The target was a carrier domain-containing protein from Pseudomonas.

Target sequence: MGGAVCDVERQIIEVLSVFFSGHYKIELDYRLVEDLHVDSLEVVEIVMVLNERLCIELTGEMVAKWETVRDICYWVVFCKEEG

Starting nanobody binder, numbered sequentially along the chain: QVQLVESGGGLVQAGGSLRLSCAASGRTSDIEAIGWFRQAPGKEREIVGAIALDVGLTYYADSVRGRVTISRDYAQNTVYLQMNSLKPEDTAVYYCAALLRGSFSKGRLTDNMNYWGQGTQVTVSS

Modelled complex:
């Protein structure tokens, strides 16, 4: 469980880094809107990428609760453990 | 091999409403998302909104937010774009486009759609 959580966090940071082309050091405390400037279309795009890559089913209700990168990690782990 | 057919376009008075349909056929179980796009004369194609079908998560462009709704009829493999409070600047050819599962791993949704419909004209008179 601990190793799986760290791996999930790494994978999520990798996905986010692709969307930001770059040079950001993305950390778990980063806020999606205020720090990463994620727009609402990017949220949809990120959800689709995560569901595909991690073979999970994030829902709109879960996504509505996202504020930070850590929140994404929480809900991804939740989906993996419920499966 | 997915086919998309738009319908429901036409002439409507400003302030009116119109519902566009995007009927999908073929390997529709492979579709992960449907996007609605529009292109006005002399302008670039722009996204109007999108729906991630399994999640039900929707996106609406700022220019139409509050005036449009995307919904889905699972039984008919059809996605709708309900447009209300129409303005002359909404005049455009409207397209639906489909994104297939496994084909989107980076970049923007607007640049990665796999299949496009032929388009349907919406004209809003003042």
């Amino acid at each position: 469980m601990g190793g799986a959580v760290c791996d999930v966090e790494r994978q999520i940071i990798e996905v986010l880094s692709v969307f930001f082309s770059g040079h950001y050091k993305i950390e778990l405390d980063y806020r999606l809107v205020e720090d990463l400037h994620v727009d609402s279309l990017e949220v949809v795009e990120i959800v689709m990428v995560l569901n595909e890559r991690l073979c999970i089913e994030l829902t709109g209700e879960m996504v509505a609760k996202w504020e930070t990168v850590r929140d994404i990690c929480y809900w991804v782990v939740f989906c993996k453990e419920e499966g | 091999q997915v086919q998309l057919v738009e319908s429901g376009g036409g002439l409507v008075q400003a302030g009116g409403s119109l519902r566009l349909s995007c009927a999908a056929s073929g390997r529709t179980s492979d579709i992960e998302a449907i996007g609605w796009f529009r292109q006005a004369p002399g302008k670039e194609r722009e996204i109007v909104g999108a729906i991630a079908l399994d999640v039900g998560l929707t996106y609406y462009a700022d220019s139409v937010r509050g005036r449009v709704t995307i919904s889905r009829d699972y039984a008919q493999n059809t996605v709708y774009l309900q447009m209300n409070s129409l303005k002359p600047e909404d005049t455009a050819v409207y397209y639906c486009a489909a994104l297939l599962r496994g084909s989107f791993s980076k970049g923007r949704l607007t640049d990665n759609m796999n299949y496009w419909g032929q388009g349907t004209q919406v004209t809003v008179s003042s």

None of these binders was made or tested, so every structure and binding effect described here is a prediction.

K106Y in the binder's CDR3, when compared with the starting design, produced looser predicted binding. K106 had only grazed V18 on a target helix. Tyrosine might seem to suit such a nonpolar neighbor, but the mutant could not be placed reliably on the target, so its contacts offered no explanation.

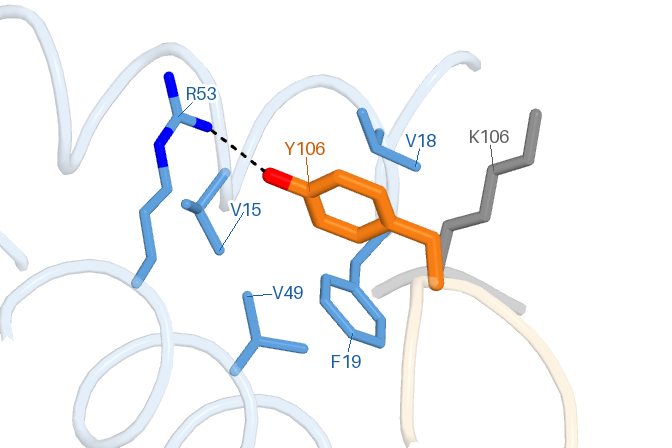
K106Y is shown near target V18, F19 and V49, with the old side chain gray, the new one orange and target residues blue. Each close-up shows one of several predicted models, with close polar atoms joined by dashes; only those that persist from model to model count as bonds in the text.

The next mutant combined L57G and Y59R in CDR2 with S105T and R108V in CDR3; predicted binding was greatly diminished. L57 had rested on target V44, and Y59 on target S40 and L41. S105 had formed a backbone hydrogen bond to target R53, and R108 salt bridges to target D39 and E45. No dependable pose emerged. Losing hydrophobic packing and charge pairing together was a plausible cause, though no one mutation could be blamed.

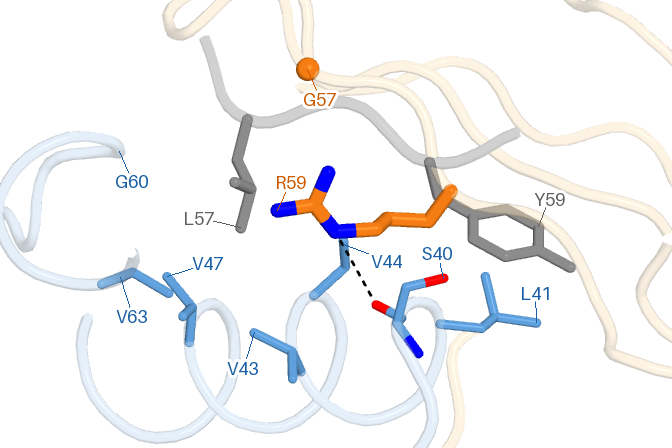
Y59R and L57G are shown with target S40, L41, V44, G60 and V63.

With G102P applied in CDR3, binding was predicted to be sharply reduced. G102 had made a backbone hydrogen bond to target E52, and the mutant found no clear placement. Proline lacks a backbone NH and restricts the chain, so it may have removed that bond or distorted the loop.

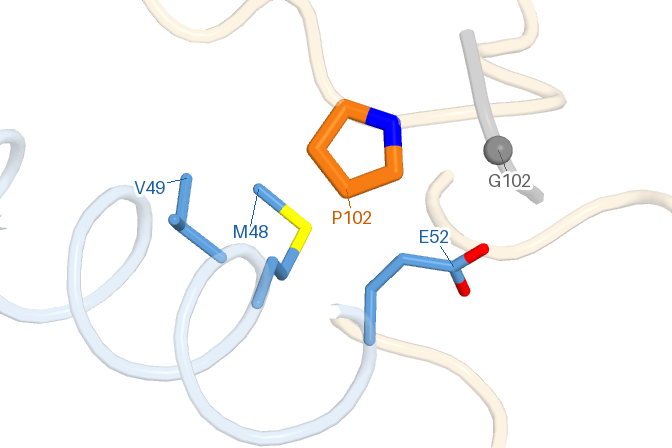
G102P, laid onto the earlier design's pose, is shown with target M48, V49 and E52.

A33L in CDR1 produced much tighter predicted binding and was carried forward in the best design so far. A33 had scarcely reached target M48, whereas the longer leucine settled against it, probably filling a hydrophobic gap. Elsewhere, binder L57 gained contact with target G60 and V63, and binder F104 with target F19. Binder E32 no longer sat near the like charge of target E52, while binder R108 lost its packing and salt bridge with target E45. One small substitution had apparently reseated the wider interface.

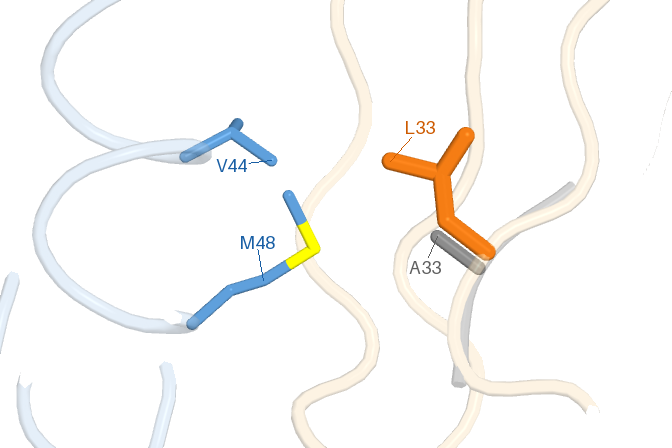
A33L is shown with target V44 and M48.

Mutant K106Y was then tried with L33 in place; predicted binding was diminished. K106 had by now been lying against target V18, and the tyrosine extended this contact to target F19 and V49. The contacts did not explain the loss, a reminder that covering more surface need not improve a design.

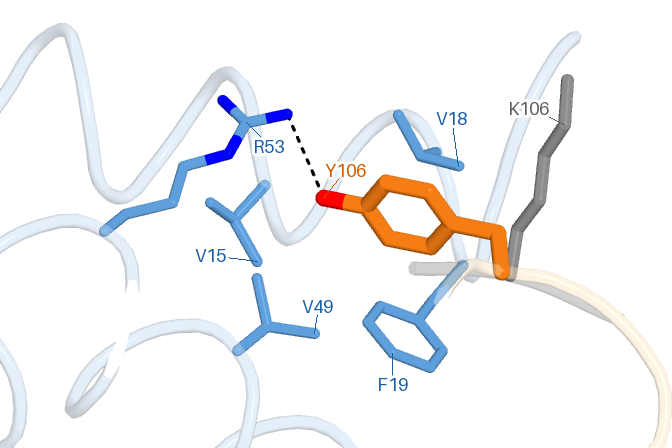
K106Y is shown with target V15, V18, F19, V49 and R53.

With Y59V, R101Y, G102R and F104N applied, binding was expected to be greatly reduced, and the pose became uncertain. In CDR3, R101 and G102 had only brushed target E52, but F104 had lain against target F19, E45 and V49. Replacing that ring with polar asparagine, while shrinking Y59 beside target S40 and L41, may have stripped packing from both patches.

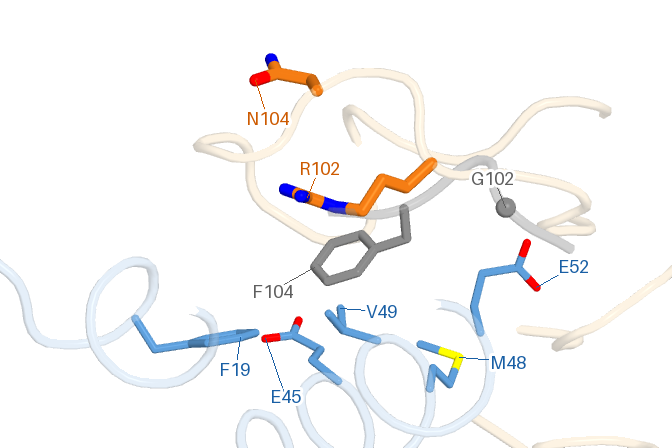
F104N and G102R, laid onto the earlier design's pose, are shown with target F19, E45, M48, V49 and E52.

L33I, T58Y, R101G and G107V, when compared with the best design so far, produced much looser predicted binding. I33 still met target M48. Y58 and G101 lost the faint contacts their predecessors had made with target V44 and E52, respectively, while V107 reached target F19. Binder L109 gained a backbone hydrogen bond to target E45, but binder L99 left M48 and binder F104 left F19. Those losses of hydrophobic packing may have outweighed the gains.

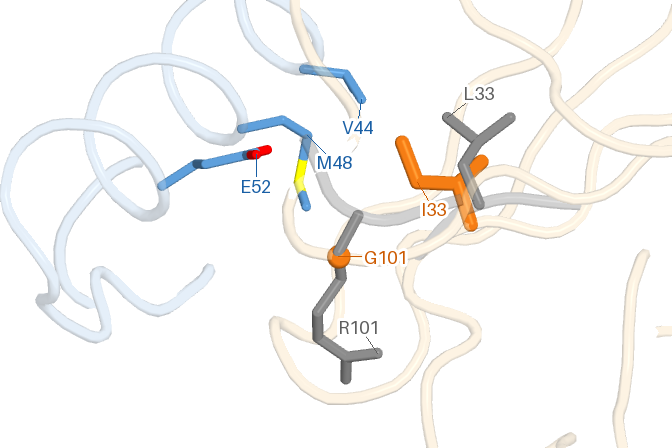
L33I and R101G are shown with target V44, M48 and E52.

Another mutant carried S29D in CDR1, D54E in CDR2, and K106Y and T110I in CDR3; predicted binding was enhanced, and all four were carried forward. Y106 again spread over target V18, F19 and V49, where lysine had met only V18. Positions 29, 54 and 110 made no lasting target contact before or after. Since K106Y alone had been unfavorable, the gain depended on the accompanying mutations, perhaps through loop shape or overall charge, though the contacts did not reveal how.

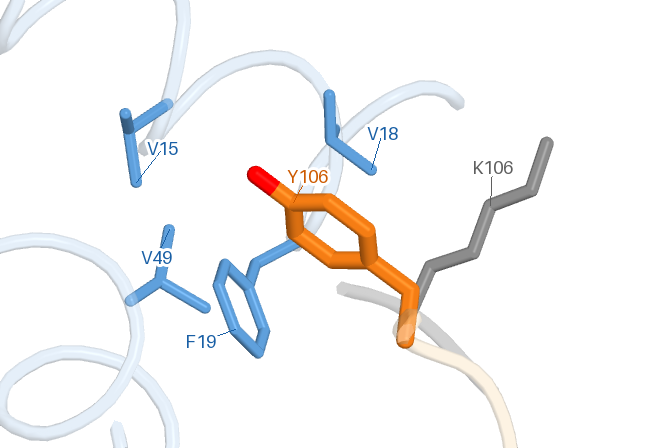
K106Y is shown with target V15, V18, F19 and V49.

With T58A, Y59V, F104Y and L109F applied, modelled binding was strongly reduced, with no reliable pose. Binder T58 and L109 had been marginal contacts, whereas Y59 had covered target S40 and L41, and F104 target E45, M48 and V49. Losing the ring at 59 or adding a hydroxyl beside nonpolar M48 and V49 could have been costly, but the effects could not be separated.

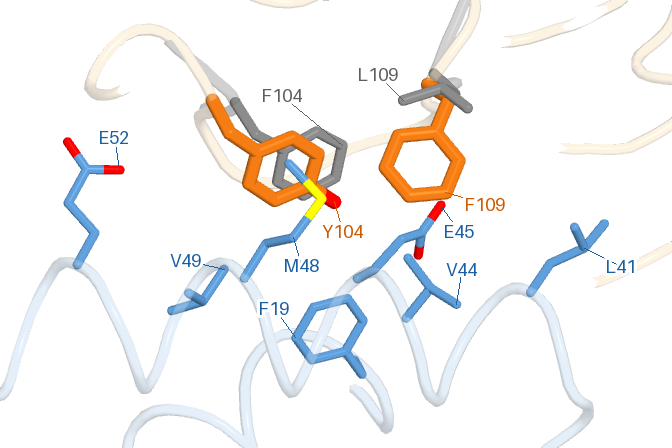
F104Y and L109F are shown with target F19, L41, V44, E45, M48, V49 and E52.

L33M, Y59F, R101F and L109G together produced far looser predicted binding and no trustworthy structure of the complex. R101 and L109 had touched the target only lightly. The other mutations looked conservative, but they altered the binder's side chains against target M48 and against target S40 and L41, where exact fit may have mattered.

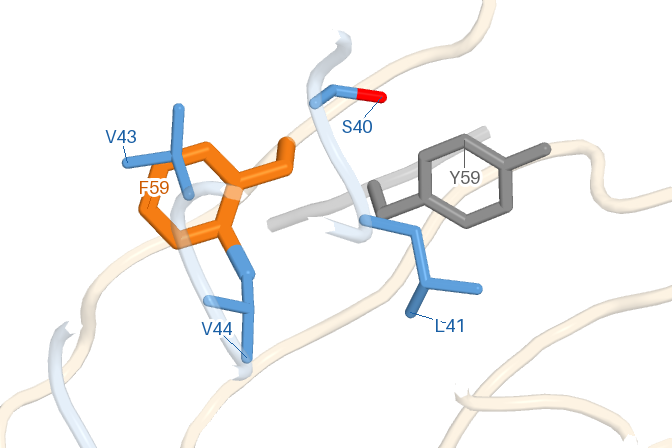
Y59F is shown with target S40, L41, V43 and V44.

Mutant Y59F isolated one of those changes; predicted binding was greatly diminished. Phenylalanine met target S40 and L41 just as tyrosine had, so the contacts did not account for the drop. The missing hydroxyl may have suited the polar surroundings of S40 or helped position the ring, although no hydrogen bond from it to the target was identified.

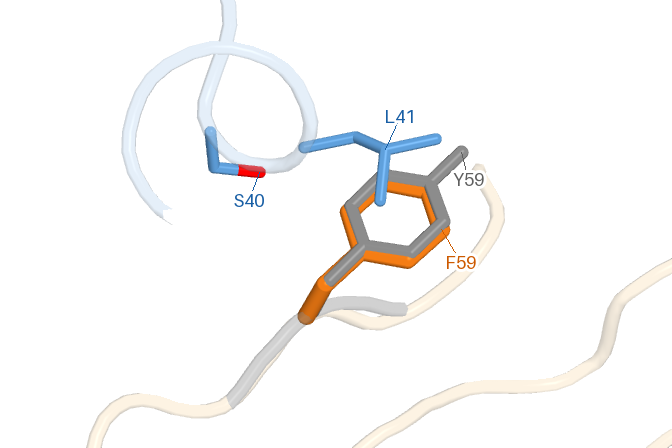
Y59F is shown with target S40 and L41.

With L33R, Y59I, L99A and Y106F applied, binding was predicted to be much reduced, and no convincing pose was found. Binder L33 and L99 had both leaned on target M48, so a charge at one and a short side chain at the other probably suited that hydrophobic site poorly. The mutant also lost the tyrosines facing target L41 and F19, leaving the cause unresolved.

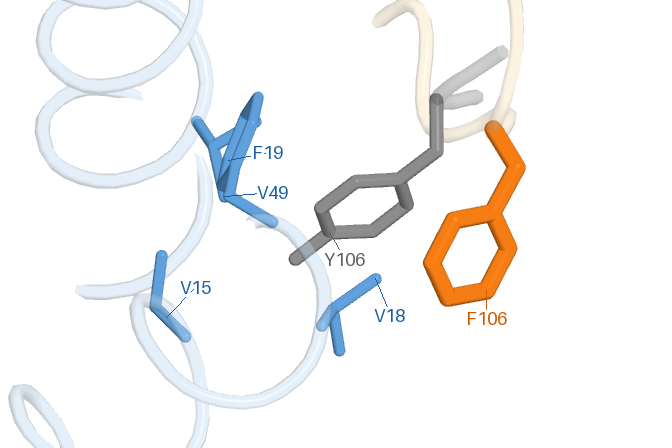
Y106F, laid onto the earlier design's pose, is shown with target V15, V18, F19 and V49.

L33I alone, when compared with the best design so far, produced much looser predicted binding. Leucine had nestled against target M48, but the isoleucine mutant could not be positioned with confidence. These residues are equal in size and similarly hydrophobic, so isoleucine's branching nearer the backbone may have fitted poorly among these particular neighbors.

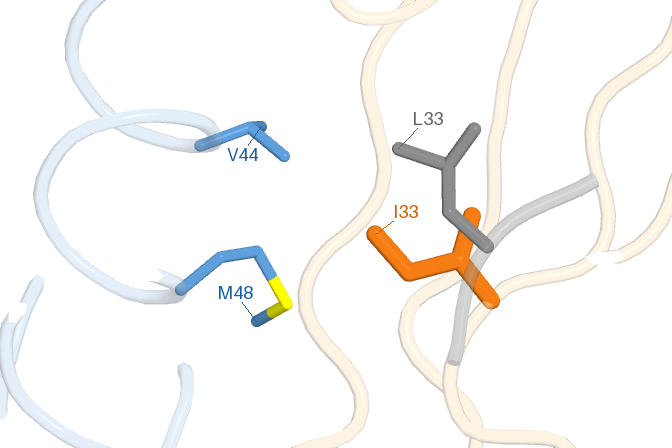
L33I is shown with target V44 and M48.

The following mutant carried E32P, Y59S, L99H and G102S; predicted binding was sharply diminished, and the pose was unresolved. Binder E32 and L99 had both contacted target M48, while G102 had only skimmed target E52. Proline could have bent CDR1, histidine put a polar group beside M48, and serine offered little to replace Y59 against target L41. Any of these might have contributed.

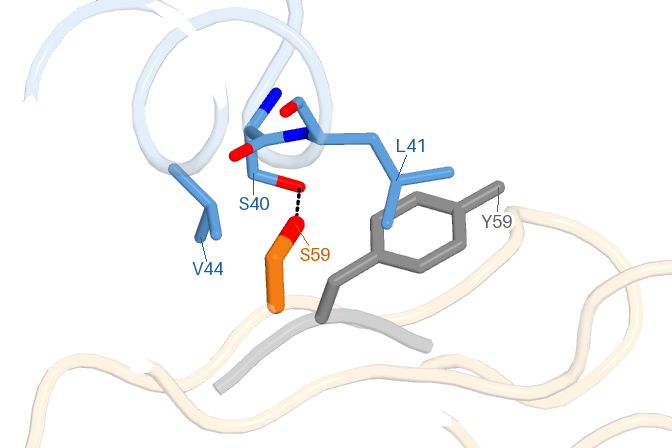
Y59S is shown with target S40, L41 and V44.

With L57P, R101W, F104H and Y106V applied, binding was expected to be greatly reduced. P57 kept target V44 and reached V47 but gave up G60 and V63, while binder V55 lost V47 and its backbone hydrogen bond with G60. H104 traded target E45 and V49 for packing and a hydrogen bond with E52, retaining M48. W101 remained peripheral, V106 kept the tyrosine's partners, and binder E32 again approached the like charge of target E52. The disturbed CDR2 and renewed repulsion may have outweighed the new bond.

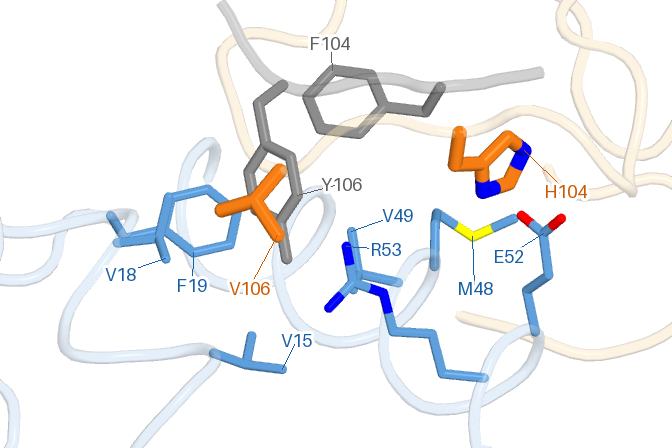
Y106V and F104H are shown with target V18, F19, M48, V49 and E52.

E32Y, L33I, V55L and L57T produced roughly equivalent predicted binding and were not carried forward. Y32 stayed on target M48, and I33 met both M48 and V44. L55 gained target V44 but lost the backbone bond with G60, while T57 kept only V44. Binder T58 gained a backbone hydrogen bond to target S40 and binder R101 a salt bridge to target E57, although binder Y59 left S40. These rearrangements apparently offset the cost of L33I, showing that a mutation's effect can depend on its neighbors.

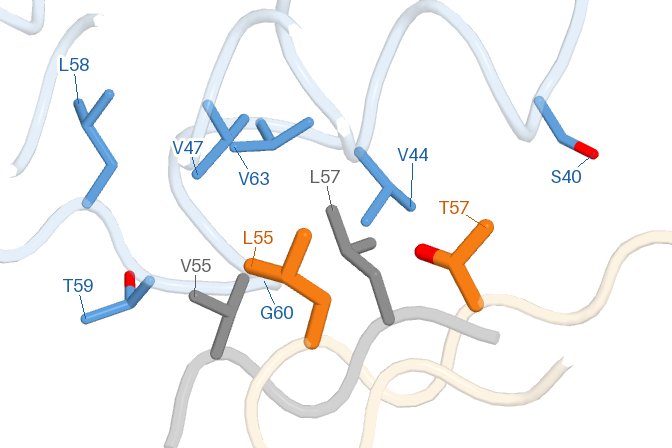
V55L and L57T are shown with target S40, V44, V47, T59, G60 and V63.

Mutant Y106L changed CDR3 alone; predicted binding was greatly diminished. Leucine kept target V18 but lost F19 and V49, which probably contributed to the drop. Size alone did not explain the lost contacts, since the smaller valine had retained them in a different background.

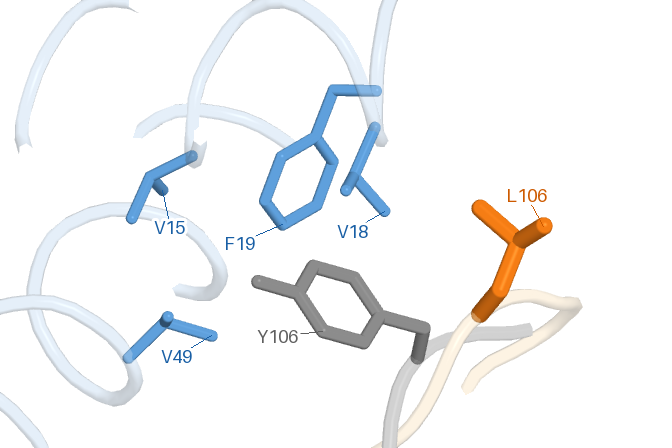
Y106L is shown with target V15, V18, F19 and V49.

The best design overall carried S29D, A33L, D54E, K106Y and T110I. It was predicted to bind far better than the starting design, with moderate confidence in the modelled interface.

Final sequence: QVQLVESGGGLVQAGGSLRLSCAASGRTDDIELIGWFRQAPGKEREIVGAIALEVGLTYYADSVRGRVTISRDYAQNTVYLQMNSLKPEDTAVYYCAALLRGSFSYGRLIDNMNYWGQGTQVTVSS

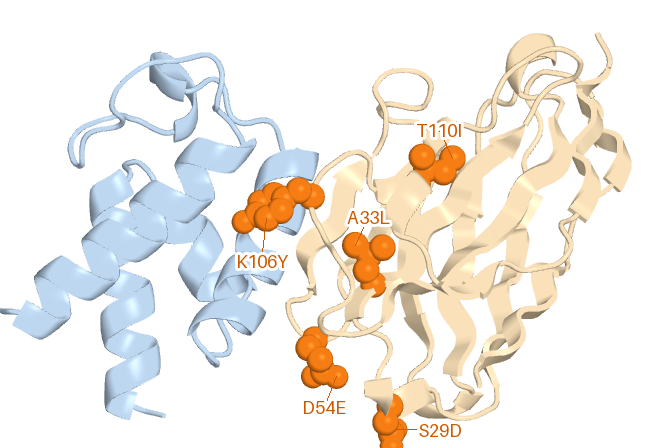
The final complex is shown with the target pale blue, the binder pale orange and the side chains that differ from the start as orange spheres.

The predictions favored a binder that covered the target's largely hydrophobic helical surface around M48, using binder E32, L33, L99 and F104. Leucine at 33 gave the clearest single gain, and phenylalanine at 104 also reached target E45 and V49. In CDR2, nonpolar V55 and L57 covered target V44, V47, T59, G60 and V63, supported by a backbone hydrogen bond from V55 to G60. Target L41 was met by framework I47 and by Y59, where tyrosine was strongly preferred to phenylalanine. Tyrosine at 106 spanned target V18, F19 and V49, but was favored only in combination with the changes at 29, 54 and 110.

The predictions argued against proline at 102 and against the isolated swaps L33I, Y59F and Y106L. Less directly, since these changes came in groups, they discouraged shrinking the hydrophobic contact residues or making them polar or charged.